The target is a DUF2726 domain-containing protein from Derxia.

Target sequence: MKLLFLLAVVAIVYFWWKKNARAVVAVRPPMVKRPLDEAQRQLFARLQSALPSAMILAQPSIAQLVESDDASLAAAQLDFAVLGRDARPIGVAVLAPLDPRQETLLTDAGLRVARFKPGALPDDQQIRDAFGYL

Starting nanobody, numbered sequentially along the chain: QVQLQESGGGLVQAGGSLRLSCAASGTDFEIDEMGWYRQAPGKEREFVATIFRGGNTNYADSVKGRFTISRDNAKNTVYLQMNSLKPEDTAVYYCAVFDTGDTFEIYWGQGTQVTVSS

Predicted complex (target, then binder):
Amino acid sequence: MKLLFLLAVVAIVYFWWKKNARAVVAVRPPMVKRPLDEAQRQLFARLQSALPSAMILAQPSIAQLVESDDASLAAAQLDFAVLGRDARPIGVAVLAPLDPRQETLLTDAGLRVARFKPGALPDDQQIRDAFGYL
Amino acid sequence: QVQLQESGGGLVQAGGSLRLSCAASGTDFEIDEMGWYRQAPGKEREFVATIFRGGNTNYADSVKGRFTISRDNAKNTVYLQMNSLKPEDTAVYYCAVFDTGDTFEIYWGQGTQVTVSS
Repeated sequence: MKLLFLLAVVAIVYFWWKKNARAVVAVRPPMVKRPLDEAQRQLFARLQSALPSAMILAQPSIAQLVESDDASLAAAQLDFAVLGRDARPIGVAVLAPLDPRQETLLTDAGLRVARFKPGALPDDQQIRDAFGYL
Repeated sequence: QVQLQESGGGLVQAGGSLRLSCAASGTDFEIDEMGWYRQAPGKEREFVATIFRGGNTNYADSVKGRFTISRDNAKNTVYLQMNSLKPEDTAVYYCAVFDTGDTFEIYWGQGTQVTVSS
């Protein structure tokens, strides 16, 4: 009687501890992510190669580039912004169509919007014509 | 098919002025941005100025304060007023029309020669 009770208590404590240890071990540590997909990475490489003096801002929100009273419209994330020597935005490069209101917001602020298809990325001359002010 | 008709180039003395014009026709898209680029012999084509439909402008640093871009939206025509011309402004000037539809495209005019003599 007393021995069986002691073994049952030990078994309960062991399984409780093992269950809690499993839960702790099952918690995954934070892991790194790839912030750019393959098409974005390829476009970024093309932008860097063609525009060695420009600053390329990856994944900016519209709000980082343009003042707007419409916070939800300006919260949208772009693929890339091209900044001139003084870090002033001169245009954006995107891989998917923008909402027409987002495009209008950018162009009304004087920013060129250039859309490229992932399967037909621009060559250096097209990029320099689009963004190579200097 | 997009057609760009440029005019206004020529020979002028340093300190003089010229006014370039470019009319766009045959577009099946709204023209949001129009502008001017130039190319001197042995150099790459360089940006001069652009203007958006809403009136915002961009200028190359080398022409700021001397050149003024304007447009007539009803005629799809862009103008470049070039004042205080320098020999360094000598180039072929190209009209540019920007298509932001499906894929970004730039349509170019045939070019007009601007020659600034000393």

All structures and effects described here are computed predictions of the binding interface, not measurements.

## Round 1: N56L, T100I, F104L

The binder's N56, in CDR2, hydrogen-bonds to the backbone of target D108. In CDR3, T100 hydrogen-bonds to target E103, while F104 lies against target R112, A114, F116 and A130 and pairs backbones with R115. The prediction for these mutations is that binding is sharply down.

The variant finds no reliable placement. Losing polar groups or the aromatic ring could each explain this, and the starting design remains the incumbent.

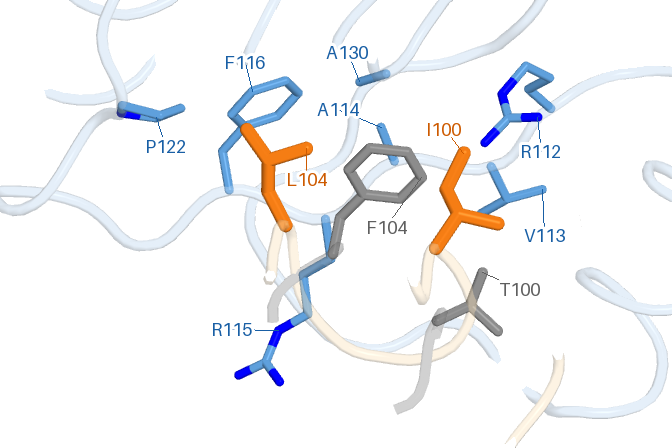
F104L and T100I near target R112, A114, F116 and A130, with old side chains gray, new ones orange and target residues blue. Only one of the repeated predictions is pictured each time, with dashes for its possible hydrogen bonds; some don't hold up in repeat predictions, and the text doesn't count them.

## Round 2: E33Y, F98V, F104L

Alongside F104L come mutations at two partners of target R112: E33 in CDR1, which forms a salt bridge with it, and F98 in CDR3, which rests against it. This form is predicted to perform far worse than the incumbent.

No dependable complex emerges. F104L is shared with round 1, which casts suspicion on it without isolating it.

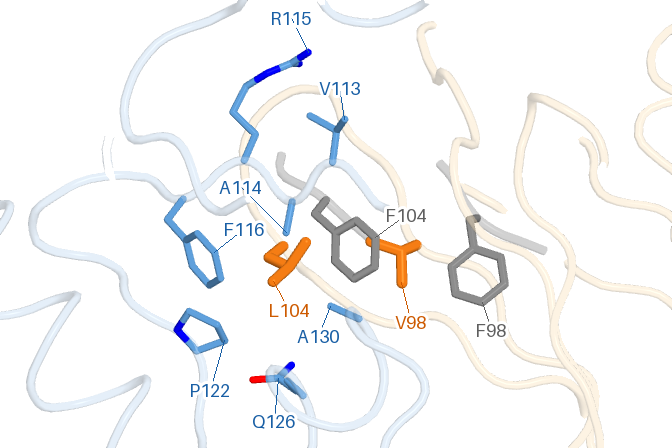
F104L and F98V near target A114, F116 and A130.

## Round 3: F98E, T100M, D102Q

Within CDR3, F98 touches target R112 and T100 bonds to target E103. D102 forms salt bridges with target R115 and K117, and its backbone bonds to R115. With these mutations, the binder is expected to bind far less avidly.

Its position becomes uncertain even though F104 is kept. Lost packing and lost charge pairing are both plausible causes.

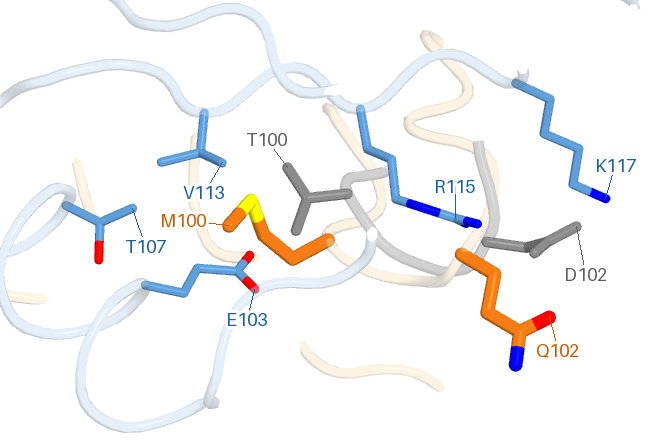
D102Q and T100M, overlaid on the earlier pose, near target E103, R115 and K117.

## Round 4: T50I, F104R, I106N

T50 in CDR2 grazes target R112. In CDR3, F104 lies along the target strand around A114, and I106 leans on target D129. Predicted affinity after these mutations stands far below that of the incumbent.

There is no trustworthy pose to inspect. Arginine may be unwelcome beside target R112 and R115, and asparagine gives up nonpolar surface, but their effects cannot be separated.

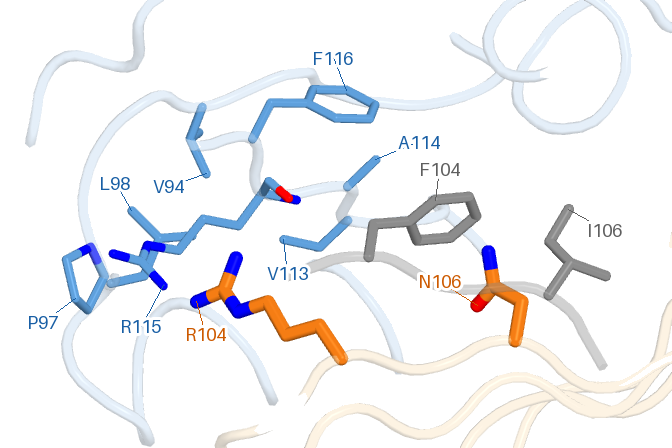
F104R and I106N, overlaid on the earlier pose, near target V113, A114, R115 and F116.

## Round 5: T103L

T103 in CDR3 only brushes target R115 and K117. With T103L in place, the binder is predicted to bind about the same, so the mutation is not kept.

Leucine makes fuller contact with target R115, F116 and K117. However, binder D102 loses its salt bridge to K117, and binder D32 loses contact with target T107 and sits near the like-charged E103. The gains and losses appear to cancel.

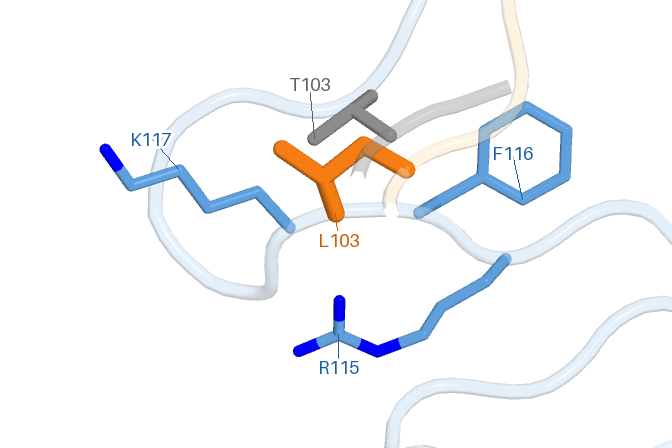
T103L beside target R115, F116 and K117.

## Round 6: E33R, F98I, F104L

The binder's E33, F98 and F104 all meet target R112, the first through charge and the others through packing. Once they are replaced, the modelled binder holds the target much more loosely, and the starting design stays.

No clear binding mode remains. E33R puts a positive charge where a negative one paired with R112, which could repel it, although both phenyl rings disappear at the same time.

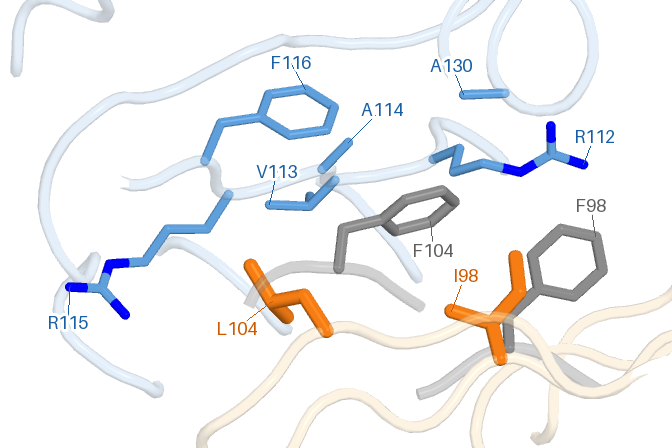
F104L and F98I, overlaid on the earlier pose, near target R112, A114 and A130.

## Round 7: N56S, T100L, T103V

On the binder, N56 bonds to the backbone of target D108 and touches G110, T100 bonds to target E103, and T103 skims target R115 and K117. Here the computed call is that binding is up, and the variant becomes the incumbent.

S56 preserves the bond to D108, V103 settles against K117, and L100 lightly meets target E103, T107 and V113. Binder D32 loses contact with T107. Added nonpolar contact may outweigh the lost hydrogen bond to E103, though no single mutation can claim the gain.

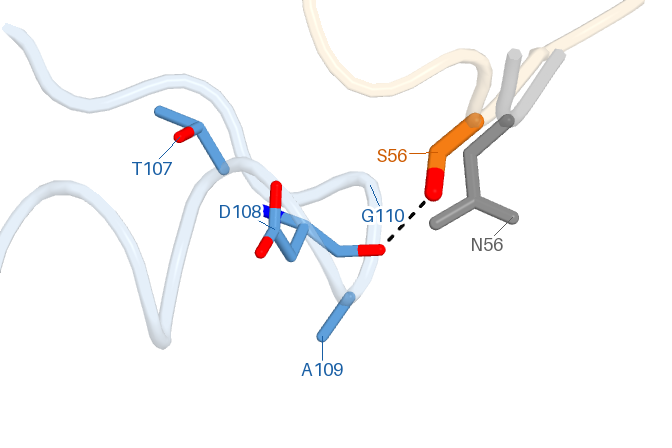
N56S beside target T107, D108, A109 and G110.

## Round 8: E33Y

This mutation replaces the CDR1 glutamate that pairs with target R112. Against the target, the E33Y form is predicted to perform far worse than the incumbent.

The binder can no longer be placed with confidence. Because the mutation stands alone, the loss belongs to it: in this background, tyrosine apparently cannot make up for the salt bridge.

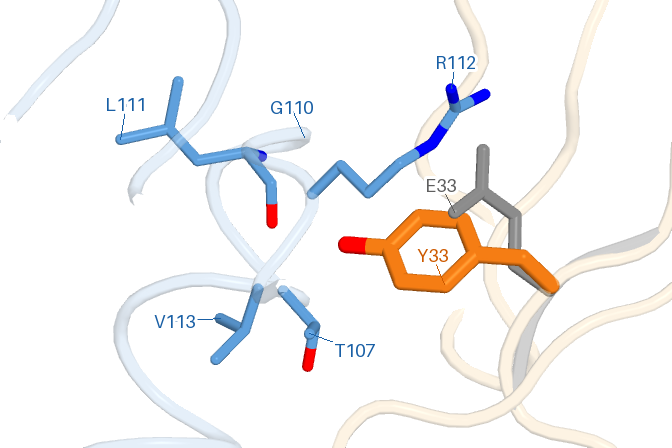
E33Y, overlaid on the earlier pose, near target T107, R112 and V113.

## Round 9: L100F, D102F, F104S

In CDR3, L100 sits lightly by target E103, T107 and V113, D102 pairs with target R115, and F104 covers target R112, A114, R115 and A130. With these mutations, the prediction is for much less avid binding, and they are dropped.

The complex is poorly defined. New rings elsewhere in the loop seem unable to compensate for removing the ring at 104 and the charge at 102, and may themselves crowd the interface.

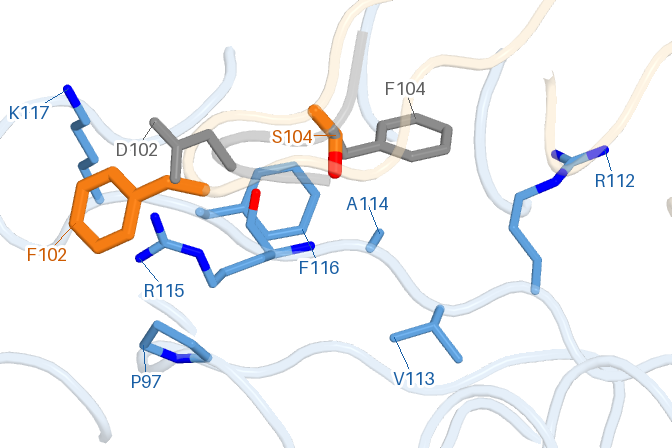
F104S and D102F, overlaid on the earlier pose, near target A114, R115 and K117.

## Round 10: E33Y, S56N, N58Q

The binder's E33 forms its salt bridge with target R112, while S56 and N58 in CDR2 bond to the target backbone at D108 and G110, respectively. Computed affinity after these mutations stands above that of the incumbent, and all three are carried forward.

Y33 now lies against target T107 and R112 and bonds to the backbone of V113. The restored N56 regains contact with G110, and Q58 keeps the G110 bond while also reaching R112. Binder T50 bonds to R112 too, whereas F98 and F104 ease away from it and D102 loses its salt bridge to target R115.

The contrast with round 8 shows that the effect of E33Y depends on its neighbours. Hydrogen bonds from Q58 and T50 plausibly satisfy the arginine in place of the glutamate.

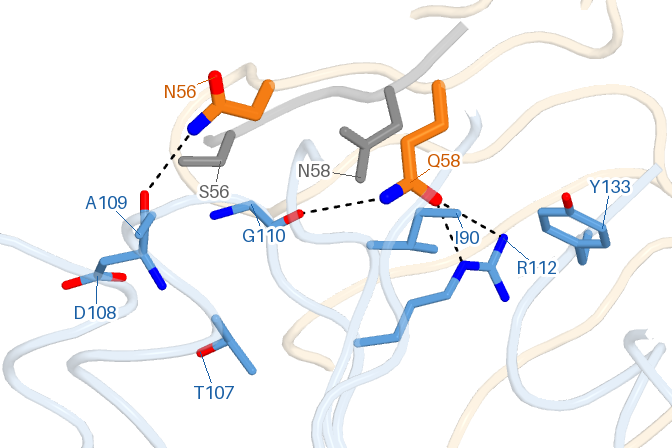
S56N and N58Q near target D108, G110 and R112.

## Round 11: F52Y

F52 in CDR2 rests on target T107, G110, L111 and R112, and the mutation adds a hydroxyl to its ring. With F52Y in place, the binder is predicted to bind far worse, so phenylalanine stays.

No credible pose shows why. The hydroxyl may lack either room or a hydrogen-bonding partner in a closely fitted site.

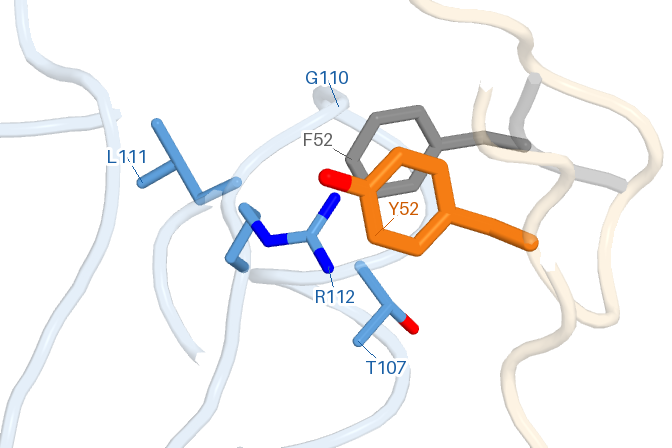
F52Y beside target T107, G110, L111 and R112.

## Round 12: F98L, V103H, F104T

In CDR3, F98 now only grazes target R112 and D129, V103 touches target K117, and F104 covers target V113, A114, R115 and A130. Once these mutations are made, the binder is expected to bind far more loosely, and the incumbent holds.

The binding geometry is unresolved. Threonine offers much less surface than phenylalanine, a likely contributor, though the other mutations may matter too.

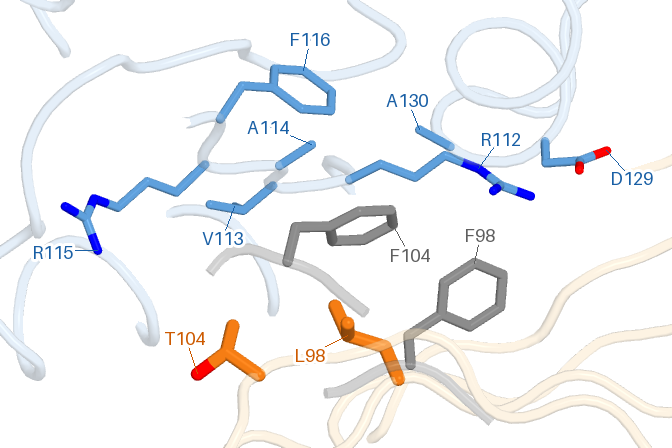
F104T and F98L, overlaid on the earlier pose, near target R112, A114, D129 and A130.

## Round 13: F52N, V103N, F104Q

Amides replace the binder's F52, by the target loop at G110 and L111, and V103 and F104, along the target stretch from V113 to K117. The predicted verdict is that binding is steeply down, and none is kept.

No convincing arrangement appears. Polar amides are costly to strip of water and are probably poor substitutes for nonpolar packing here.

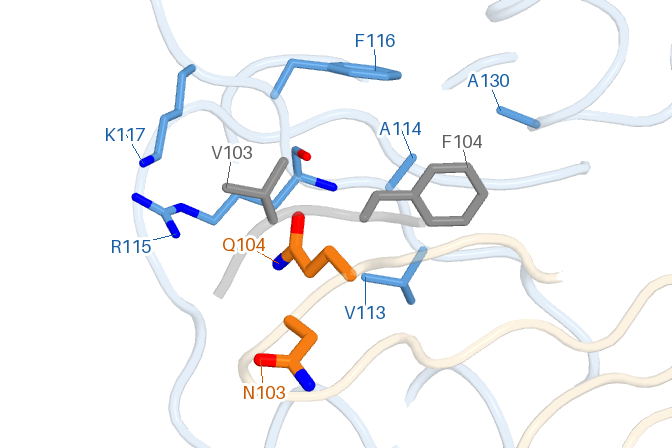
F104Q and V103N, overlaid on the earlier pose, near target A114, R115 and K117.

## Round 14: I106H

I106 in CDR3 rests against target D129. The I106H form performs far worse than the incumbent in the prediction and is set aside.

Histidine makes no consistent contact with the target, and binder F104 loses its contact with target V113. Isoleucine may therefore help seat the neighbouring loop. A nearby aspartate does not necessarily call for a polar partner.

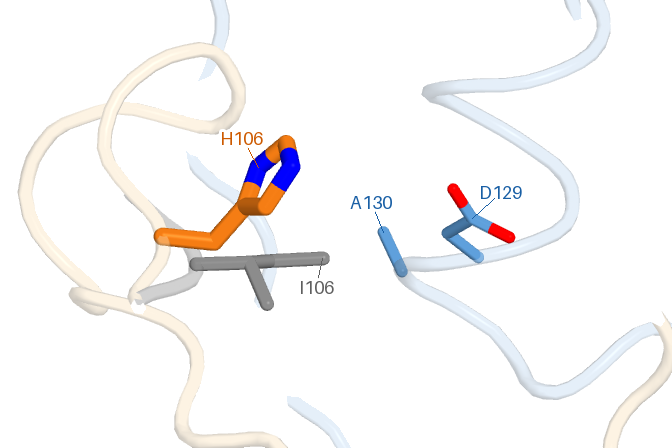
I106H near target D129 and A130.

## Round 15: D32E

D32 in CDR1 touches target T107 and lies close to the like charge of target E103. With D32E, the modelled binder may well bind more avidly, and it becomes the incumbent.

Longer by one methylene, glutamate keeps the T107 contact, adds a hydrogen bond to it and clears E103, although it approaches another target acid, D108. The new bond is the likeliest source of the gain.

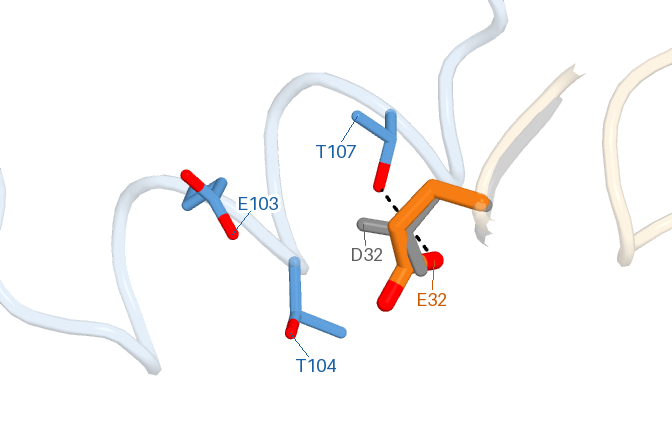
D32E beside target E103, T104 and T107.

## Round 16: F52M, N56Q, F98L

The binder's F52 covers target T107, G110, L111 and R112, N56 bonds to the backbone of target D108, and F98 skims target R112, D129 and A130. Predicted affinity after these mutations stands below that of the incumbent, which is retained.

M52 and Q56 keep their predecessors' partners, L98 meets A130, and binder L100 gains contacts with target A114, R115 and A130. However, binder E32 loses its hydrogen bond to T107, and Y33 its packing there. That loosening of CDR1 may outweigh the additions.

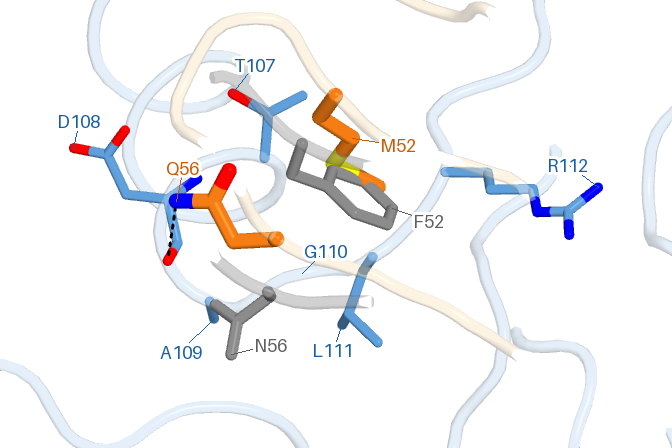
F52M and N56Q near target T107, D108, G110 and R112.

## What the predictions favor

The best design is that of round 15, carrying D32E, E33Y, N58Q, T100L and T103V. It is predicted to bind far better than the start, with a confidently modelled interface.

Final sequence: QVQLQESGGGLVQAGGSLRLSCAASGTDFEIEYMGWYRQAPGKEREFVATIFRGGNTQYADSVKGRFTISRDNAKNTVYLQMNSLKPEDTAVYYCAVFDLGDVFEIYWGQGTQVTVSS

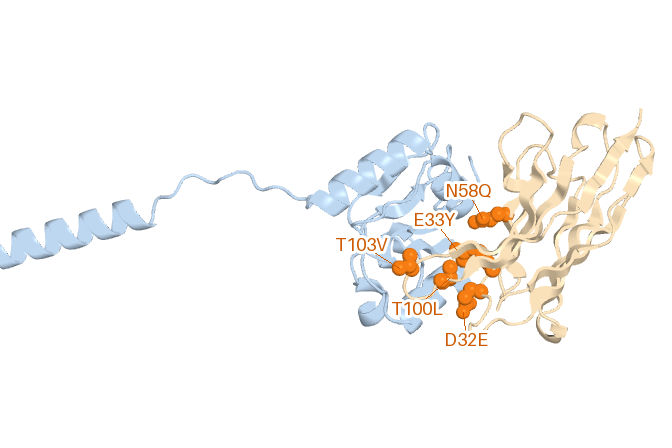
The final complex, with the target pale blue, the binder pale orange and side chains that differ from the start as orange spheres.

The predictions favor a binder that combines nonpolar packing with hydrogen bonds to the target backbone between D108 and R115. Binder F52 and I106 have the clearest support, since a single mutation at either is very costly. Phenylalanine also seems preferred at 104: every variant lacking it fares far worse, although it is never changed alone. Leucine at 100 and valine at 103 are compatible with this packing.

Target R112 appears to need polar partners, either binder E33 or hydrogen bonds from T50 and Q58 with Y33 packed alongside. Binder N56 bonds to the target loop, and glutamate at 32 reaches target T107 better than aspartate. The framework's E44 and R45 pair with target R128 and D129, and its Y37 and W108 also meet D129, though these positions are untested.

The predictions argue against tyrosine at binder position 52, histidine at 106, smaller or charged residues at 104, and removing E33 without giving target R112 other partners.